Q: The target is a Pyrobaculum protein annotated as a ferredoxin subunit of nitrite reductase and ring-hydroxylating dioxygenase.

Target sequence: MKIKIRDLPEVAIVPIPELEAFVVRRGGEVYVYRDECPHAFCNFTTAGQLEGDHIVCTCHWCKFDLRTGASLTPELTAEPLRKISYRVEGEYIVFT

Starting minibinder: QKLTEKEQRKEAKKANKVAREINKLIRKIIDDPELKEKIKKEALENGVDEKFIDDALKGRGPPKDKLRKNIFLFFKQYKLLHKTILKVLGLN

Modelled complex:
Amino acid sequence: MKIKIRDLPEVAIVPIPELEAFVVRRGGEVYVYRDECPHAFCNFTTAGQLEGDHIVCTCHWCKFDLRTGASLTPELTAEPLRKISYRVEGEYIVFT
Amino acid sequence: QKLTEKEQRKEAKKANKVAREINKLIRKIIDDPELKEKIKKEALENGVDEKFIDDALKGRGPPKDKLRKNIFLFFKQYKLLHKTILKVLGLN
Repeated sequence: MKIKIRDLPEVAIVPIPELEAFVVRRGGEVYVYRDECPHAFCNFTTAGQLEGDHIVCTCHWCKFDLRTGASLTPELTAEPLRKISYRVEGEYIVFT
Repeated sequence: QKLTEKEQRKEAKKANKVAREINKLIRKIIDDPELKEKIKKEALENGVDEKFIDDALKGRGPPKDKLRKNIFLFFKQYKLLHKTILKVLGLN
């Protein structure tokens, strides 16, 4: 399965339902994570917001660094966003 | 009472829907301390845990481990708090 990067809107949480994941395109970069928040099973595609360099799950207001996936609210959860295995080949994100 | 991760996810999704509704309502009143205090007083009278109320009024949920270990308790707390907020705001 692959996704053409130019088809992605800038700075938006885009669902990848086949992988239970989402992708964000921002400034020539793509970030792909599992849709489920590591805190308590809310999904970023339904409850997520982008705030600068952060992604926030609004069910319980957990914040994560978009680039690294690191939790910025360790009192709620210390677990980072779970990464999805992929590579960029030309203008495509290719999932394995 | 040990739930599998699949069972935890199923129950958590029910509670999370209510939590999102609460957070939408709290955002509308985030800068109204008198209304927040009225909500707190009513929620306490309805048996909602004070720490849970205080966190919710800041838009925060409980720590992951507490929530997952006590998911039925937190779902009950979310339902009571949601009902209280709607009552105080005149929305049902």

A: All structures and binding effects here are predictions from modelled interfaces, not measurements.

Q: What happens with P62L/R68K, in the binder's loop and helix 4?

A: The candidate ranks lower than the start, which remains the reference, meaning the best design so far. Binder Pro62 makes a backbone hydrogen bond to target His39, while Arg68 bonds to the backbone of target Pro38 and His39 and rests against Phe41. The mutant cannot be placed reliably, so neither mutation can be singled out.

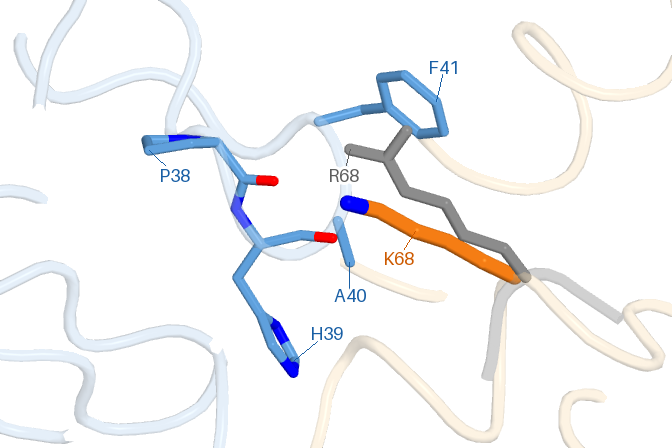
R68K overlaid on the reference pose near target Pro38, His39, Ala40 and Phe41, with the old side chain gray, the new one orange and target residues blue. The close-ups each come from a single predicted structure, whose polar contacts are dashed; a bond that most other predictions lack is treated as absent in the text.

Q: And R20T alone, in helix 1?

A: It is a far poorer predicted binder. Binder Arg20 lies against target Ala47 and Cys59. No dependable pose emerges with threonine, but a short, beta-branched side chain may both fall short of that patch and suit the helix less well.

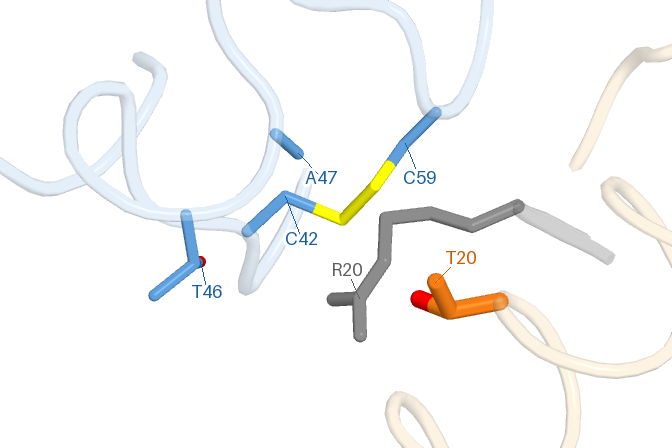
R20T beside target Cys42, Thr46, Ala47 and Cys59.

Q: How does the loop mutation G61S fare?

A: It ranks much lower. Binder Gly61 and target His60 share a hydrogen bond between their backbones. The mutant's placement is uncertain; plausibly, this close approach needs glycine's small size or its unusual backbone angles.

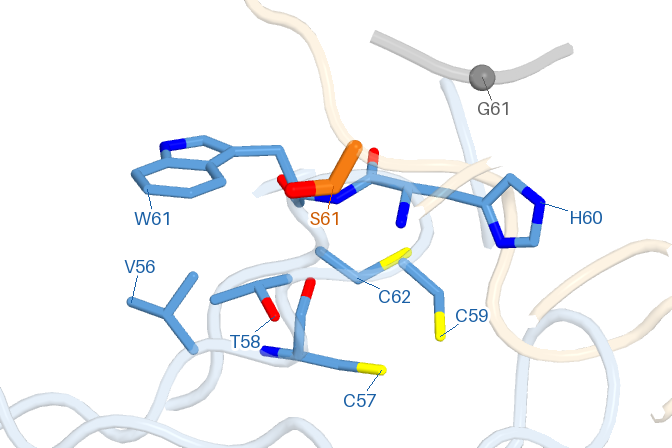
G61S overlaid on the reference pose, with target Val56 through Cys62.

Q: What about R9W/P62Y, in helix 1 and the loop?

A: This pair falls far below the reference. Binder Arg9 forms a salt bridge with target Glu36 and leans on Phe41, and Pro62 bonds to target His39. Tryptophan cannot supply the charge, and tyrosine lacks proline's rigidity. Either could matter, but there is no trustworthy pose to tell.

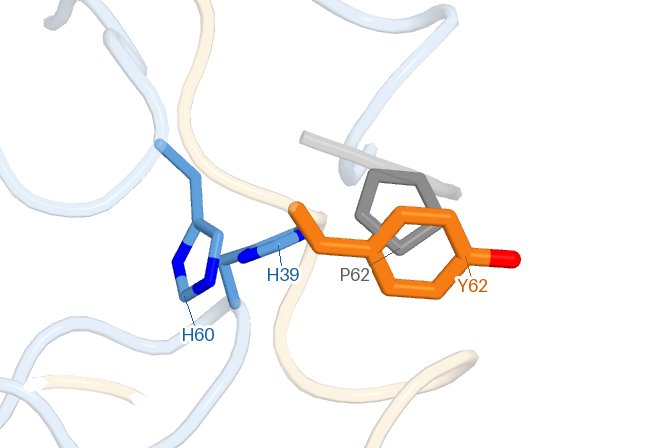
P62Y overlaid on the reference pose near target His39 and His60.

Q: Where does A19E/R20D, both in helix 1, rank?

A: Far lower. Binder Ala19 only grazes target Cys59 and His60, while Arg20 covers target Ala47 and Cys59. The new contacts are uncertain, though adjacent carboxylates would probably be costly to bury against this largely nonpolar patch.

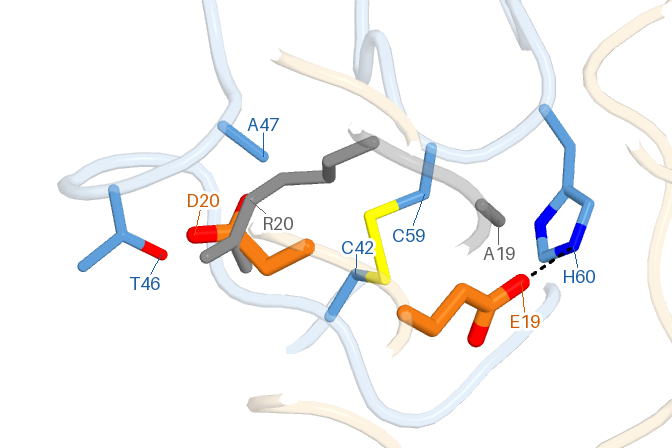
A19E/R20D with target Cys42, Thr46, Ala47, Cys59 and His60.

Q: And N16H/R20L, along the same helix?

A: The result is a much poorer predicted binder. Binder Asn16 bonds to the backbone of target Ala40 and nestles against Cys42 and Cys59, beside the patch under binder Arg20. Histidine may fit that small polar site badly, but without a reliable pose or separate mutations, the cause stays open.

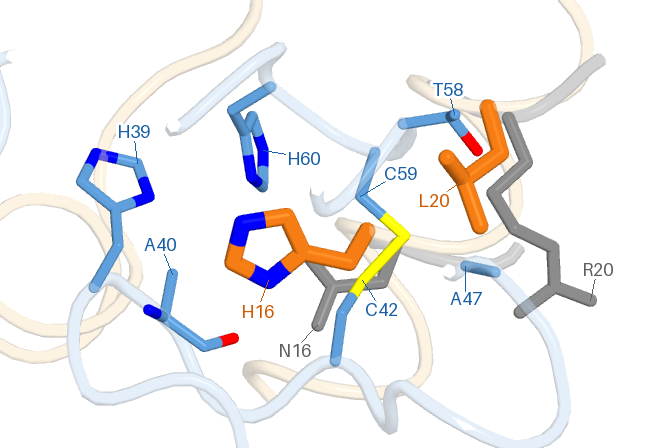
N16H/R20L overlaid on the reference pose near target Ala40, Cys42, Ala47 and Cys59.

Q: What does Q8V/R60N do, in helix 1 and the loop?

A: It ranks lower. Binder Gln8 touches target Phe41, and binder Arg60 just brushes target His60. Valine might reach the phenyl ring less well, although the candidate has no settled placement to support that idea.

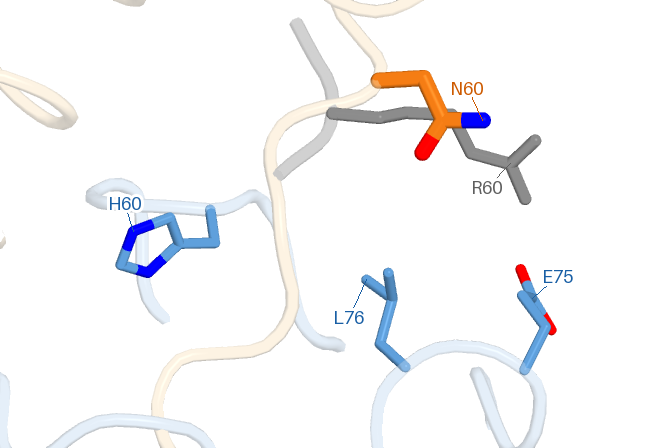
R60N overlaid on the reference pose near target His60, Glu75 and Leu76.

Q: How about Q8Y/F75R, in helices 1 and 4?

A: This candidate ranks higher and becomes the reference. Binder Tyr8 meets target Phe41 as glutamine does, and its aromatic ring probably offers a broader surface. Binder position 75 has no consistent target contact with either side chain, and binder Arg68 loses its contact with Phe41. This pair alone cannot assign the credit.

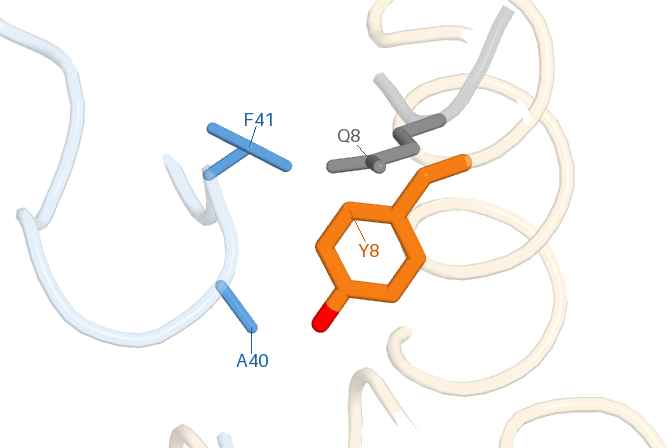
Q8Y beside target Ala40 and Phe41.

Q: What if Y8Q restores the glutamine while Arg75 stays?

A: That gives a poorer predicted binder. The pose shifts, and binder Gln8 makes no lasting contact in place of tyrosine's with target Phe41. Since only this position changes, the comparison supports a contribution from Tyr8 itself, which is kept.

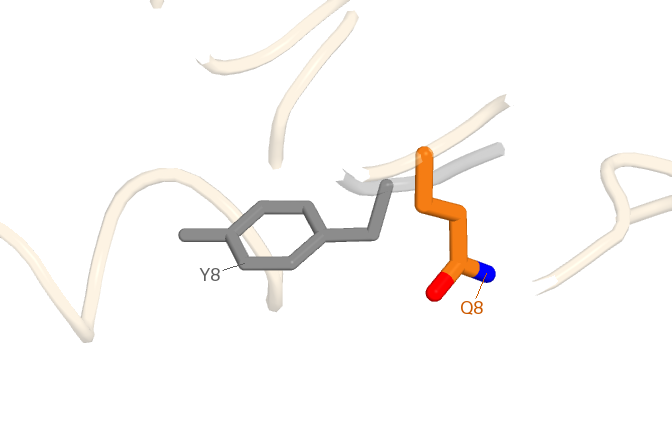
Y8Q, with the previous binder overlaid on the new pose.

Q: And G59L/L67T, in the loop and helix 4?

A: It ranks far lower. Binder Leu59 settles against target Trp61, which glycine hardly reaches, but Thr67 loses leucine's light contact with target His39, Ala40 and His60. Elsewhere, binder Lys13 meets target Phe41, and binder Lys64 comes near the like charge of target Arg82. Repulsion or the loss of Leu67 may outweigh the added packing.

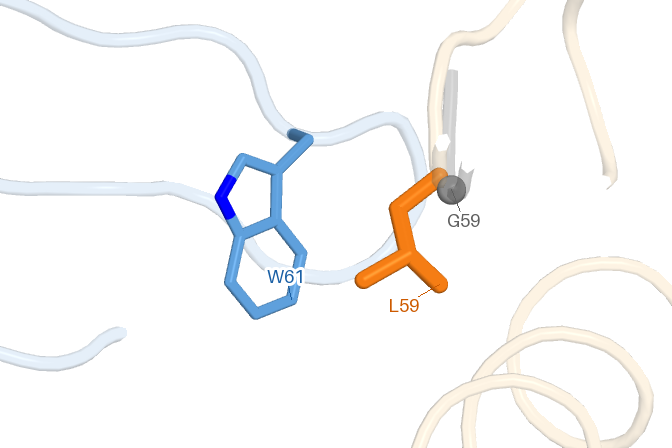
G59L beside target Trp61.

Q: What comes of Y8H/R9A, in helix 1?

A: The design ranks below the reference. It adopts a different pose in which neither new residue holds a contact. Gone are the packing of binder Tyr8 and Arg9 against target Phe41 and the salt bridge to target Glu36, which suggests that this end of the helix helps orient the binder.

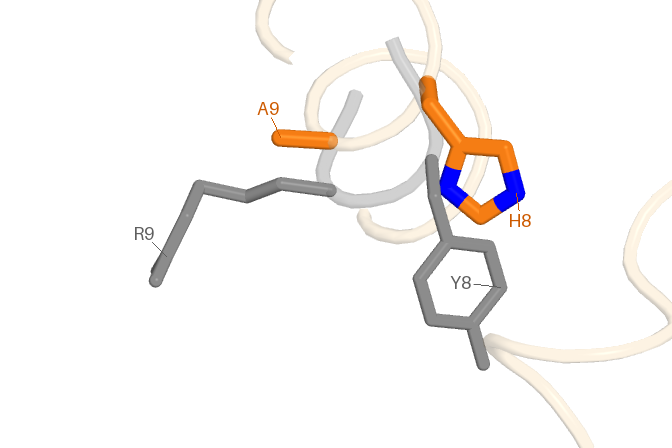
Y8H/R9A, with the previous binder overlaid on the new pose.

Q: How does R27N/K64Y, in helices 1 and 4, compare?

A: It is a far poorer predicted binder. Binder Arg27 lies against target Trp61, which Asn27 only skims. Binder Tyr64 keeps lysine's contact with target His39 and its backbone bond to Leu76, but loses the Glu79 salt bridge, the bond to Pro38's backbone and the Thr77 contact. Losses at either position could be responsible.

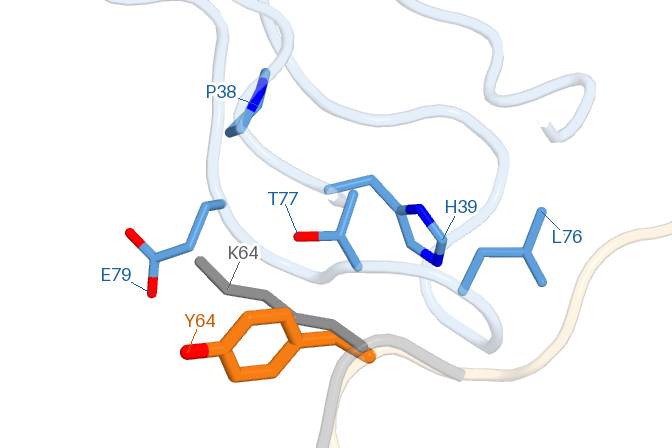
K64Y among target Pro38, His39, Leu76, Thr77 and Glu79.

Q: And A19D/R27K, both in helix 1?

A: That ranks much lower. Binder Asp19 presses on target Cys59 more than alanine does, possibly burying an unpaired charge, while Lys27 gives up arginine's contact with target Trp61. Binder Pro62 gains contact with target His60, but binder Tyr78 loses its hydrogen bond there, and binder Arg60 loses a salt bridge to target Glu75.

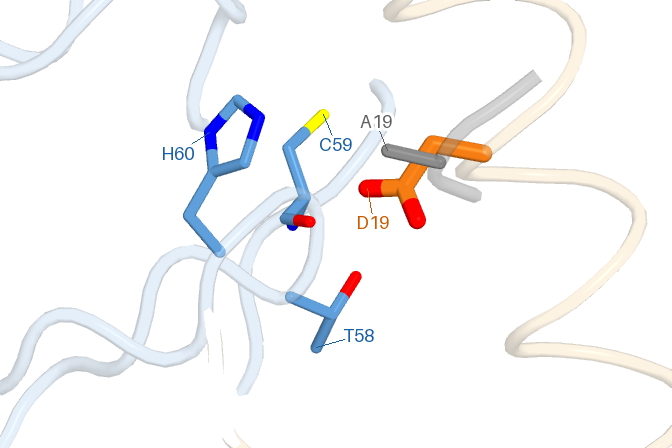
A19D beside target Thr58, Cys59 and His60.

Q: What about G59K alone, in the loop?

A: It ranks far higher and is the new reference. Binder Lys59 lies against target Trp61, plausibly because its long hydrocarbon stem can cover the indole while the charged tip stays solvated. Binder Asn23 also gains a hydrogen bond to Trp61, and Pro62 meets target His60. The gain comes despite losing the salt bridge from binder Arg60 to target Glu75.

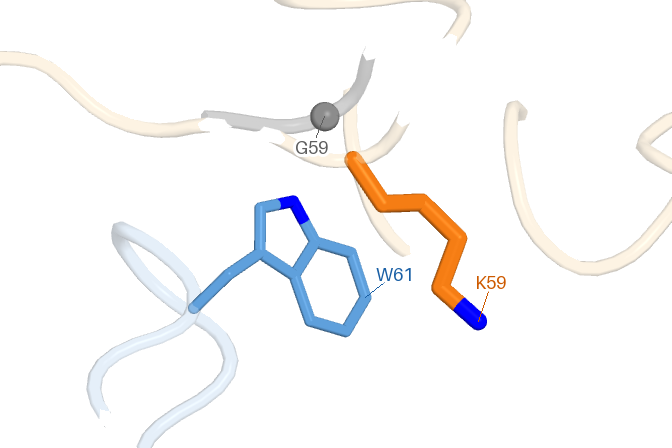
G59K beside target Trp61.

Q: Where does K59G/K64S, in the loop and helix 4, land?

A: Far below the reference. Binder Gly59 scarcely reaches target Trp61, Asn23 loses its hold on that ring, and Arg27 loses a hydrogen bond to target Gln49. Binder Ser64 still meets target His39 and adds a bond to Leu76's backbone, but drops Pro38 and Glu79. A new bond from binder Arg20 to target Thr46's backbone evidently cannot compensate. The reversion alone might explain the drop.

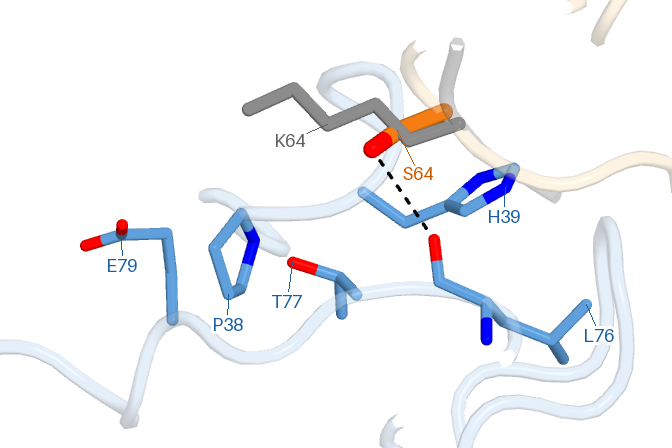
K64S among target Pro38, His39, Leu76, Thr77 and Glu79.

Q: And R20L/R27V, in helix 1?

A: It is a better predicted binder, and both mutations carry forward. Binder Leu20 keeps arginine's contacts with target Ala47 and Cys59 and adds Thr58. Binder Val27 stays against target Trp61, without the bond to Gln49. Nonpolar side chains seem to suit these surfaces, though neither mutation is isolated. Leucine's acceptance here also casts suspicion on histidine in N16H/R20L, albeit in a different background.

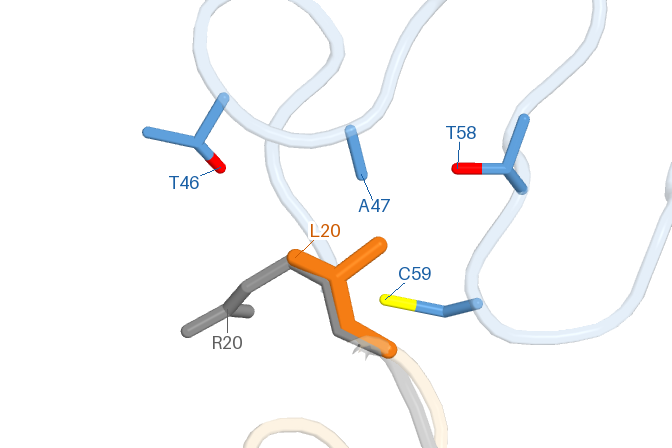
R20L beside target Thr46, Ala47, Thr58 and Cys59.

Q: What happens with N16V/K64L, in helices 1 and 4?

A: The candidate ranks far lower. In the reference, binder Asn16 bonds to target His60 and the Ala40 backbone, while Lys64 engages target Pro38, His39, Leu76 and Glu79. The mutant has no credible pose, but its nonpolar side chains cannot make hydrogen bonds or a salt bridge, which is the likely cost.

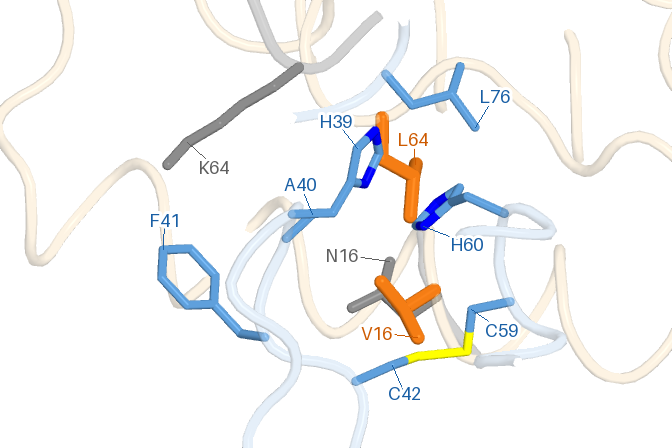
N16V/K64L overlaid on the reference pose near target His39, Ala40, Cys42, His60 and Leu76.

Q: Which design is best overall?

A: The one carrying Q8Y/R20L/R27V/G59K/F75R. It ranks far higher than the start, and its interface is predicted with confidence.

Final sequence: QKLTEKEYRKEAKKANKVALEINKLIVKIIDDPELKEKIKKEALENGVDEKFIDDALKKRGPPKDKLRKNIFLFRKQYKLLHKTILKVLGLN

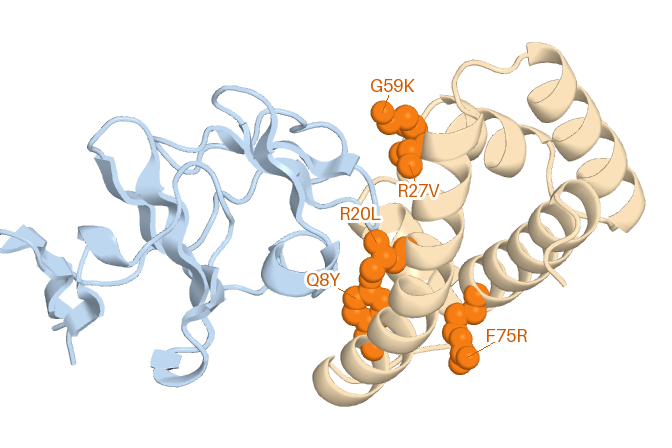
The final complex, with the target pale blue, the binder pale orange and side chains that differ from the start as orange spheres.

Q: What does this target want from a binder?

A: The predictions favor covering its aromatic residues Phe41 and Trp61. Around Phe41 sit binder Tyr8, Arg9, Ala12 and Lys13, with tyrosine preferred over glutamine at 8 and Arg9 also pairing with target Glu36. Trp61 takes binder Asn23, Val27 and especially the long side chain of Lys59. Between them, binder Leu20 suits target Ala47, Thr58 and Cys59.

They also favor keeping the polar anchors: the small amides of binder Asn16 and Asn23 against the target backbone, Gly61 and Pro62 for backbone bonds to target His60 and His39, and a positive Lys64 facing target Glu79. Binder Leu67 adds packing against His60.

The clearest things to avoid in the binder are threonine at 20 and serine at 61. Acidic residues at 19 or 20, and replacements of Arg9, Asn16, Pro62, Lys64 or Leu67, also look unfavorable, though that evidence comes only from paired mutations.